# Side-chain substitutions in a nanobody against an Opitutae acyl-CoA thioester hydrolase

The site on this acyl-CoA thioester hydrolase from Opitutae poses a problem of mixed chemistry. Formed mostly by loops, it places methionine and aromatic rings beside charged side chains and backbone groups. A binder must cover the nonpolar surface without leaving polar groups stripped of water and unpaired.

Target sequence, possibly one domain of the protein: MIRSETDIRVRYAETDAMGFVHHANYLIWFELARIEMLDALDMPYQKMEEQGYLLPVLKAELNYKQAAYFDDRLKVFCYVKEKPKVRIVIEYEVFRGATMLCSGSTEHAFINREGQPVRPVKSVMESFAQAIDSN

Starting nanobody (VHH): QVQLVESGGGLVQAGDSLRLSCAASGRTSDLSALGWFRQAPGKERERVASIILDLDLIDYADSVKGRFTISRDNAKRTLYLQMNTLKPEDTAVYYCAANNPSNRLYWGQGTQVTVSS

In silico complex, binder last:
């Protein structure tokens, strides 16, 4: 499987007046982790767009377990366990030390410039498959 | 437009239990979070326990985990803090707090809790 890790330091702008992180910011942290994972695979969003693909989010699921607060030092883990087809499922975990704050997933489509669902080109599929098989 | 009034404070001995109440009035139907904070003399106000209402998440400061329980009764519009196994370190003014979706924070006037050894 593909596994990636991103460090987050919670900022004031992410918190409310009682000091806890608003739940919508977890999706922003998932996006950051996903972008970093794709960069590490040498498949950044810009490169996919140049090859004629967009990767919109179709569905997001989040399970909130504990609150985060300003200046918390978090790790966001990003996993791809199954080889993609027309769709890719990415899983996430958010930790403060050993404590899990949130788990979740996003489902994405590969679409062409006309907005139609497509299988990505063979090179993109092979990059994901090789990365999943090598770990 | 939210008024909060705490009650239930007092002087107790170490090891005792105490239950704080916070009566809420005004526009309480769209609050985003409720919580208890405390401030000991010469210290900054600190979070004790909170409820994130639309997620039904409850969070506690490490110093009170396993001893304190936050709860609420929607019909009575009341927030509670059950404080068990009290320690002298728990001596503080306890404040009820509520936040709304526009990020407006409301405070009660506070209730004194004093724990003697």
């Amino acid at each position: 499987m593909i596994r990636s890790e991103t460090d987050i330091r919670v900022r004031y702008a992410e918190t409310d007046a009682m000091g806890f992180v608003h739940h919508a910011n977890y999706l922003i942290w998932f996006e950051l982790a996903r972008i970093e994972m794709l960069d590490a695979l040498d498949m950044p969003y810009q490169k996919m767009e140049e090859q004629g693909y967009l990767l919109p989010v179709l569905k997001a699921e989040l399970n909130y377990k504990q609150a985060a607060y300003f200046d918390d030092r978090l790790k966001v883990f990003c996993y791809v366990k199954e080889k993609p087809k027309v769709r890719i499922v990415i899983e996430y975990e958010v930790f403060r030390g050993a404590t899990m704050l949130c788990s979740g997933s996003t489902e994405h489509a590969f679409i062409n410039r006309e907005g139609q669902p497509v299988r990505p080109v063979k090179s993109v599929m092979e990059s994901f498959a090789q990365a999943i098989d090598s770990n | 437009q939210v008024q909060l009034v705490e009650s239930g404070g007092g002087l107790v001995q170490a090891g005792d239990s105490l239950r704080l109440s916070c009566a809420a009035s005004g526009r309480t139907s769209d609050l985003s979070a409720l919580g208890w904070f405390r401030q000991a003399p010469g210290k900054e106000r600190e979070r004790v326990a909170s409820i994130i209402l639309d997620l039904d998440l409850i969070d506690y400061a490490d110093s009170v985990k396993g001893r304190f329980t936050i709860s609420r009764d929607n019909a009575k519009r009341t927030l509670y803090l059950q404080m068990n196994t009290l320690k002298p370190e728990d001596t503080a003014v306890y404040y009820c707090a509520a936040n709304n979706p526009s990020n407006r924070l409301y405070w009660g006037q506070g209730t004194q809790v004093t724990v003697s050894s």

All structures and binding effects are computed, not measured, and may be mistaken. Numbering runs sequentially along each chain rather than by an antibody scheme. Each trial alters the reference, the best design so far, and substitutions are carried forward only where stated.

## 1. Position 55

L to K at position 55 likely makes a poorer binder than the reference. This CDR2 leucine lies against target H23 and Y64, whereas the lysine variant cannot be placed reliably. A charged tip may be costly between these rings.

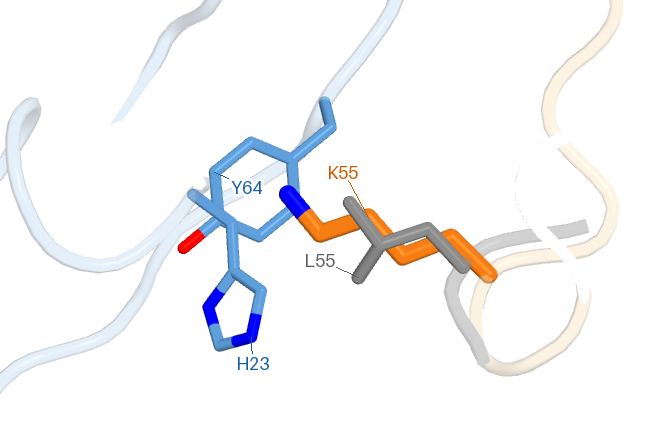
L to K at position 55, overlaid on the reference pose near target H23 and Y64, with the old side chain gray, the new one orange and target residues blue. The close-ups each come from a single predicted structure, whose polar contacts are dashed; the text follows the consensus of the predictions, so the two can differ.

## 2. Positions 35, 52 and 59

With G to I at position 35, I to V at position 52 and D to S at position 59, the predicted grip loosens. In the reference, G35 of CDR1 grazes target M18, while in CDR2, I52 contacts target F20 and D59 hydrogen-bonds to target Y69. The variant's pose is uncertain, and the three effects cannot be separated.

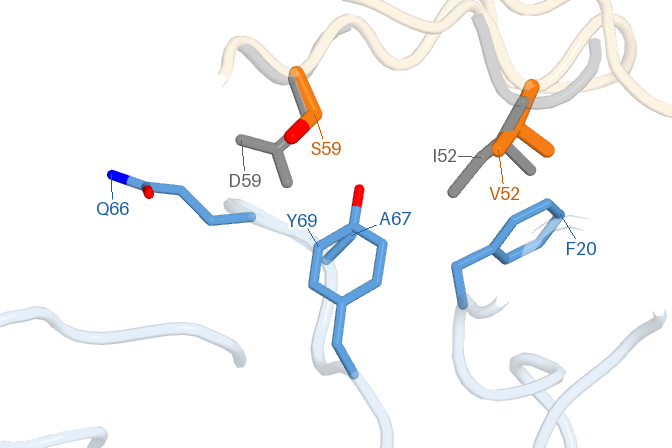
I to V at position 52 and D to S at position 59, overlaid on the reference pose near target F20 and Y69.

## 3. Position 52

Bearing I to T at position 52, the binder is predicted to bind less strongly. Threonine keeps isoleucine's branching but is shorter and carries a hydroxyl. No dependable pose emerges, plausibly because target F20 loses part of its nonpolar cover.

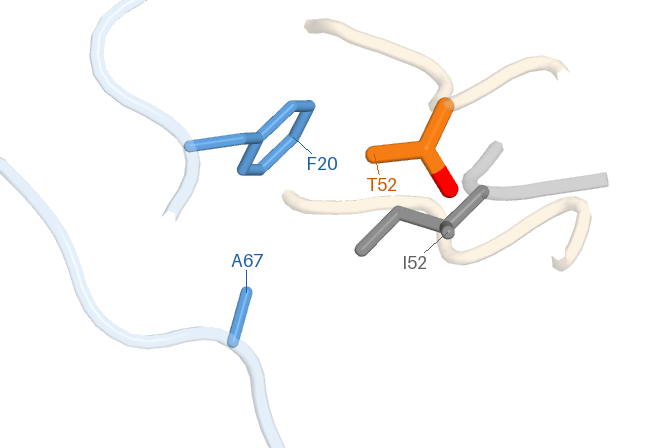
I to T at position 52, with target F20 and A67.

## 4. Positions 34, 52 and 103

If L to I at position 34, I to W at position 52 and N to L at position 103 are introduced, binding is expected to weaken. Binder L34 only skims target M18, but N103 of CDR3 hydrogen-bonds to the backbone of target A17, which a leucine side chain cannot do. Tryptophan may also crowd target F20. With no reliable pose, neither explanation is established.

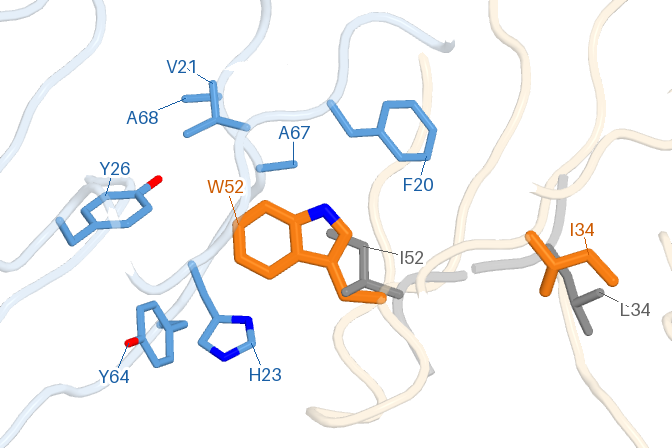
L to I at position 34 and I to W at position 52, with target residues including F20, H23 and Y64.

## 5. Position 33

Against the reference, A to M at position 33 likely loses on binding. This CDR1 alanine already touches target M18 and F20, so there may be no room for a longer side chain. The variant's placement is unresolved.

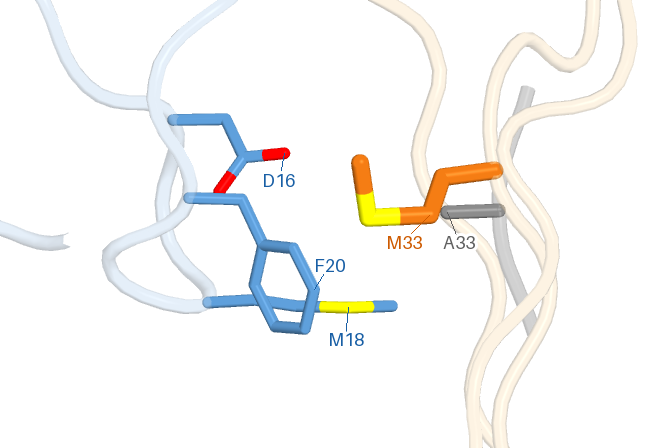
A to M at position 33, with target D16, M18 and F20.

## 6. Position 52

I to N at position 52 likely gives a poorer binder, and its pose is uncertain. An amide replaces the hydrocarbon that meets target F20. As with threonine, a polar group appears to be a poor partner for this ring.

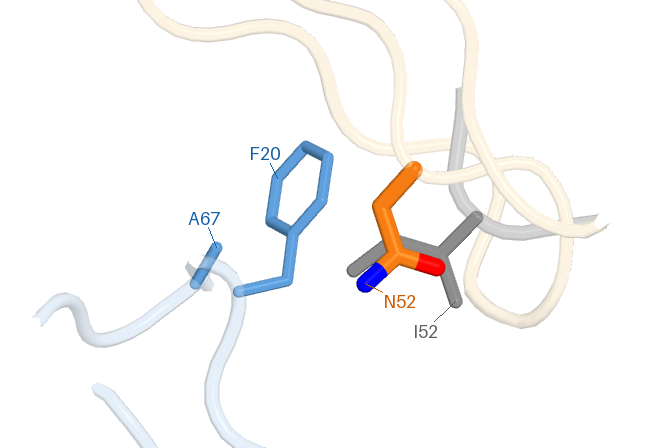
I to N at position 52, with target F20 and A67.

## 7. Position 59

The modelled grip loosens with D to R at position 59. The aspartate both touches and hydrogen-bonds to target Y69. Arginine reverses the charge and reaches much farther, either of which could explain why no convincing pose is found.

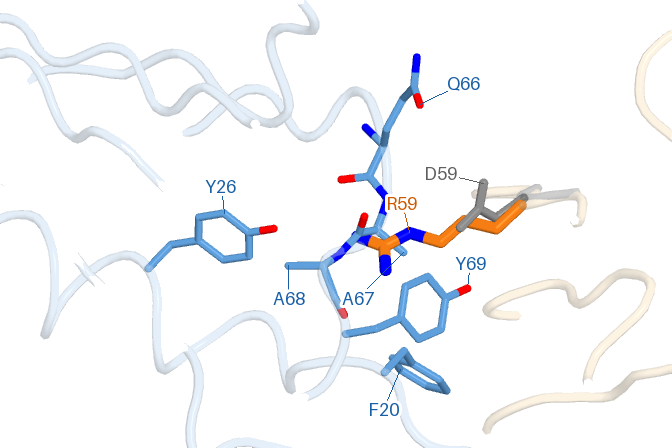
D to R at position 59, overlaid on the reference pose near target F20, Q66 and Y69.

## 8. Positions 54, 59 and 99

Bearing D to E at position 54, D to V at position 59 and N to L at position 99, the binder is predicted to bind far more strongly. In CDR2, D54 only brushes target H23, whereas the longer E54 forms a hydrogen bond with it. Binder V59 gives up the bond to target Y69 and rests on target F20. In CDR3, N99 contacts target M18 and hydrogen-bonds to target D16; L99 loses that bond but lies across target D16, A17 and M18.

Exchanging exposed hydrogen bonds for nonpolar packing can be favorable, since water competes for such bonds. No single substitution can be credited, however. All three enter the new reference.

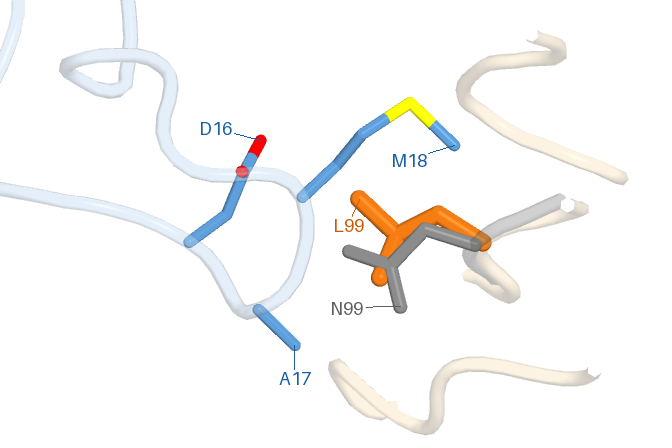
N to L at position 99, with target D16, A17 and M18.

## 9. Position 59

If V to Y at position 59 is introduced, binding is expected to weaken sharply. Valine fits against target F20, but the tyrosine variant has no trustworthy pose. Together with the arginine result, this suggests limited space.

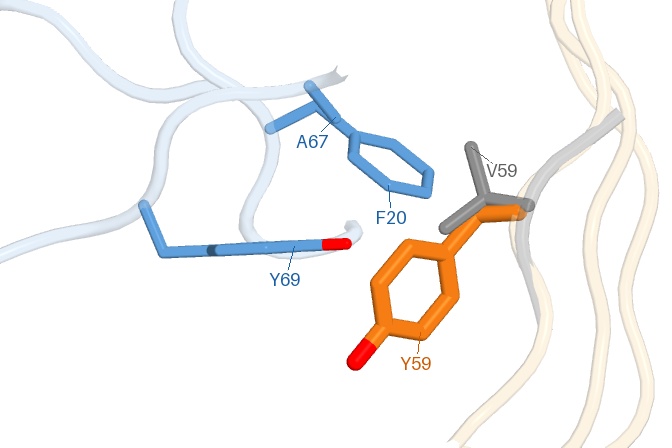
V to Y at position 59, overlaid on the reference pose near target F20, A67 and Y69.

## 10. Position 57

Against the reference, L to F at position 57 likely loses by a wide margin. Both side chains at this CDR2 position contact target K65 and Q66, but the variant lacks the hydrogen bond from binder E54 to target H23. The rigid ring may shift the loop, although the contacts do not fully explain so large a loss.

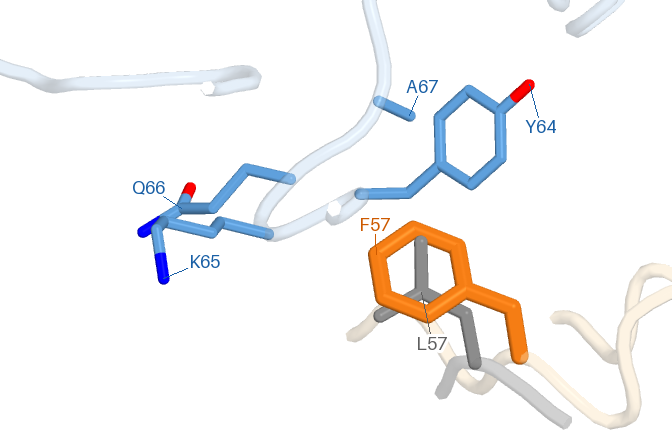
L to F at position 57, with target Y64, K65, Q66 and A67.

## 11. Positions 35, 55 and 97

G to K at position 35, L to S at position 55 and A to Y at position 97 together likely make a much poorer binder, with no settled pose. Binder G35 and A97, the latter in CDR3, sit just within reach of target M18, where large replacements may crowd. Serine also offers target H23 and Y64 less surface than leucine does. The individual contributions are unknown.

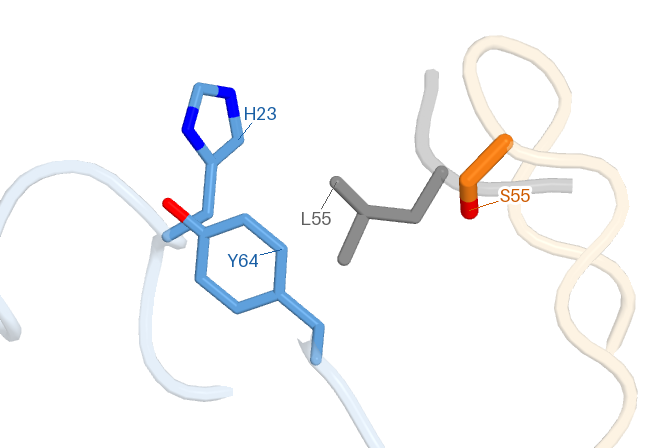
L to S at position 55, overlaid on the reference pose near target H23 and Y64.

## 12. Position 103

With N to D at position 103, the predicted grip neither tightens nor loosens appreciably. Aspartate retains the contacts with target D16 and A17, including the hydrogen bond to the A17 backbone. Its negative charge lies close to target D16 with no evident net penalty, perhaps because water screens it. The reference keeps N103.

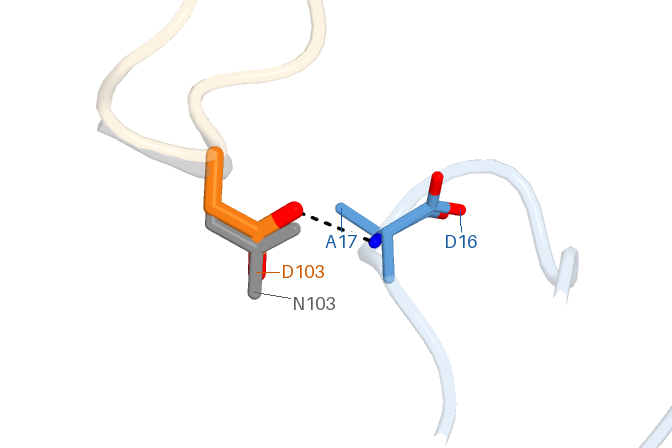
N to D at position 103, with target D16 and A17.

## 13. Positions 35, 54 and 55

Bearing G to L at position 35, E to R at position 54 and L to D at position 55, the binder is predicted to bind far less strongly. The set adds bulk near target M18, reverses the charge of the group bonded to target H23, and puts a carboxylate where leucine meets target H23 and Y64. Any of these could contribute, and the pose is too uncertain to distinguish them.

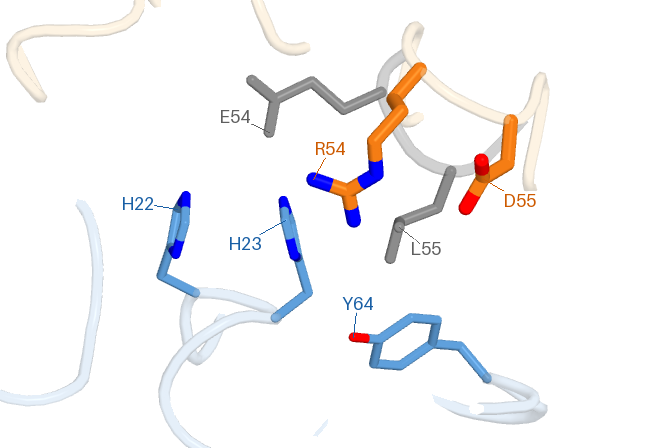
E to R at position 54 and L to D at position 55, overlaid on the reference pose near target H22, H23 and Y64.

## 14. Positions 55, 57 and 59

If L to G at position 55, L to I at position 57 and V to D at position 59 are introduced, binding is expected to weaken greatly. Glycine removes the side chain covering target H23 and Y64, isoleucine changes the shape presented to target K65 and Q66, and aspartate restores a charge near target F20. Lost nonpolar packing is a plausible cause, but no reliable pose confirms it.

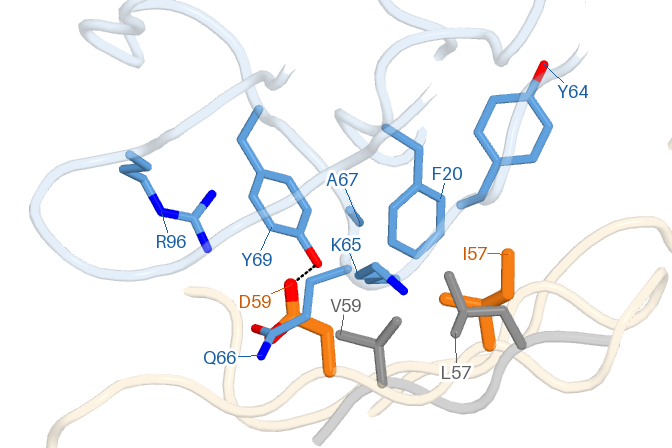
L to I at position 57 and V to D at position 59, overlaid on the reference pose near target F20, K65, Q66 and Y69.

## 15. Position 50

Against the reference, S to V at position 50 likely wins on binding. This CDR2 serine contacts target F20, while valine reaches both F20 and M18. Replacing a hydroxyl with compact hydrocarbon probably suits this nonpolar pair, even though binder L99 loses contact with target A17. V50 joins the reference.

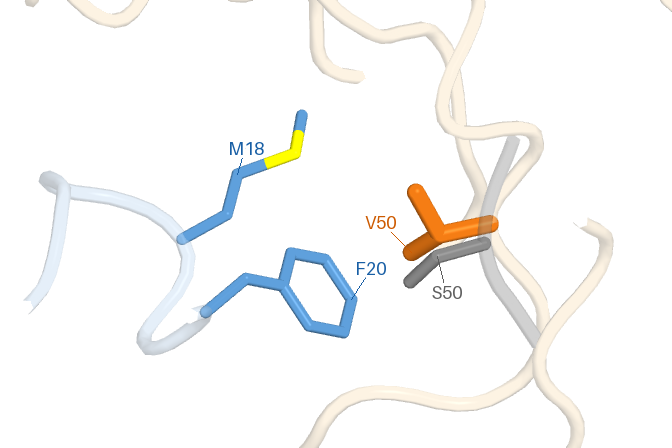
S to V at position 50, with target M18 and F20.

## 16. Position 52

I to G at position 52 likely makes a much poorer binder, whose placement is unresolved. Glycine removes the side chain lying on target F20 and may make CDR2 more flexible. The result agrees with the threonine and asparagine trials, which also reduce nonpolar surface here.

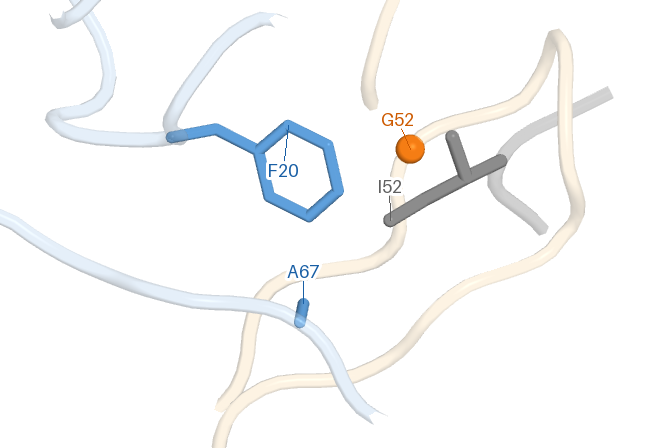
I to G at position 52, with target F20 and A67.

## 17. Position 55

The predicted grip tightens with L to M at position 55. Methionine keeps leucine's contacts with target H23 and Y64 and extends to target Y26. Lysine is also long and flexible, so the gain probably depends on combining reach with an uncharged, polarizable side chain suited to aromatic rings. M55 is carried forward.

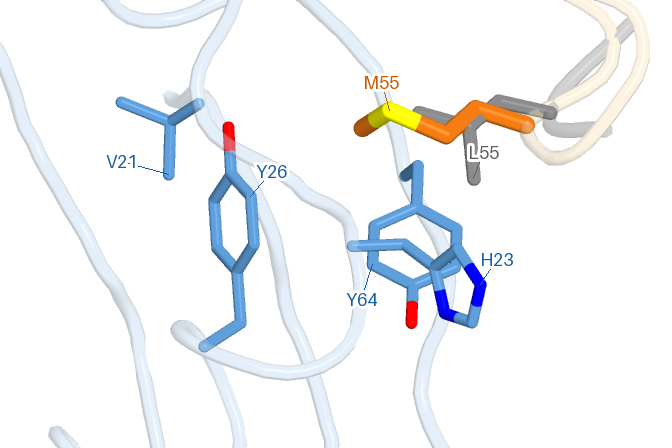
L to M at position 55, with target V21, H23, Y26 and Y64.

## Final design

The best design carries V50, E54, M55, V59 and L99. It is predicted to bind far better than the starting nanobody, and its interface is modelled with confidence.

Final sequence: QVQLVESGGGLVQAGDSLRLSCAASGRTSDLSALGWFRQAPGKERERVAVIILEMDLIVYADSVKGRFTISRDNAKRTLYLQMNTLKPEDTAVYYCAALNPSNRLYWGQGTQVTVSS

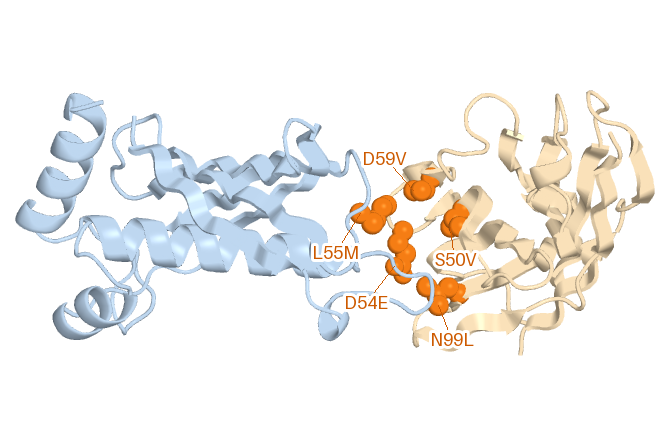
The final complex, with the target pale blue, the binder pale orange and side chains that differ from the start shown as orange spheres.

## What the predictions favor at this site

The predictions favor close-fitting nonpolar cover for target M18 and F20. Binder A33, F37, L99 and L105 surround M18; I52 and V59 meet F20; and V50 touches both. Framework R47 adds a hydrogen bond to the M18 backbone and lies against target F20 and Y69. Position 33 appears to need a small side chain, positions 50 and 59 a compact nonpolar one, and position 52 isoleucine, which no tested variant improves on.

At the neighboring patch, methionine is favored at binder position 55 to span target H23, Y26 and Y64, with leucine at 57 along target Y64, K65 and Q66. Binder E54 touches target H23 in the final model without its earlier hydrogen bond, so that bond seems dispensable. At position 103, asparagine and aspartate both hydrogen-bond to the target A17 backbone and are predicted to bind about equally.

The predictions disfavor methionine at binder position 33, polar residues or glycine at 52, lysine at 55, phenylalanine at 57, and arginine or tyrosine at 59. Enlarging G35 or A97 also accompanies weaker predicted binding, though only in combination with other substitutions. Overall, the models favor modest additions of nonpolar surface over large side chains or charges placed against the target's rings.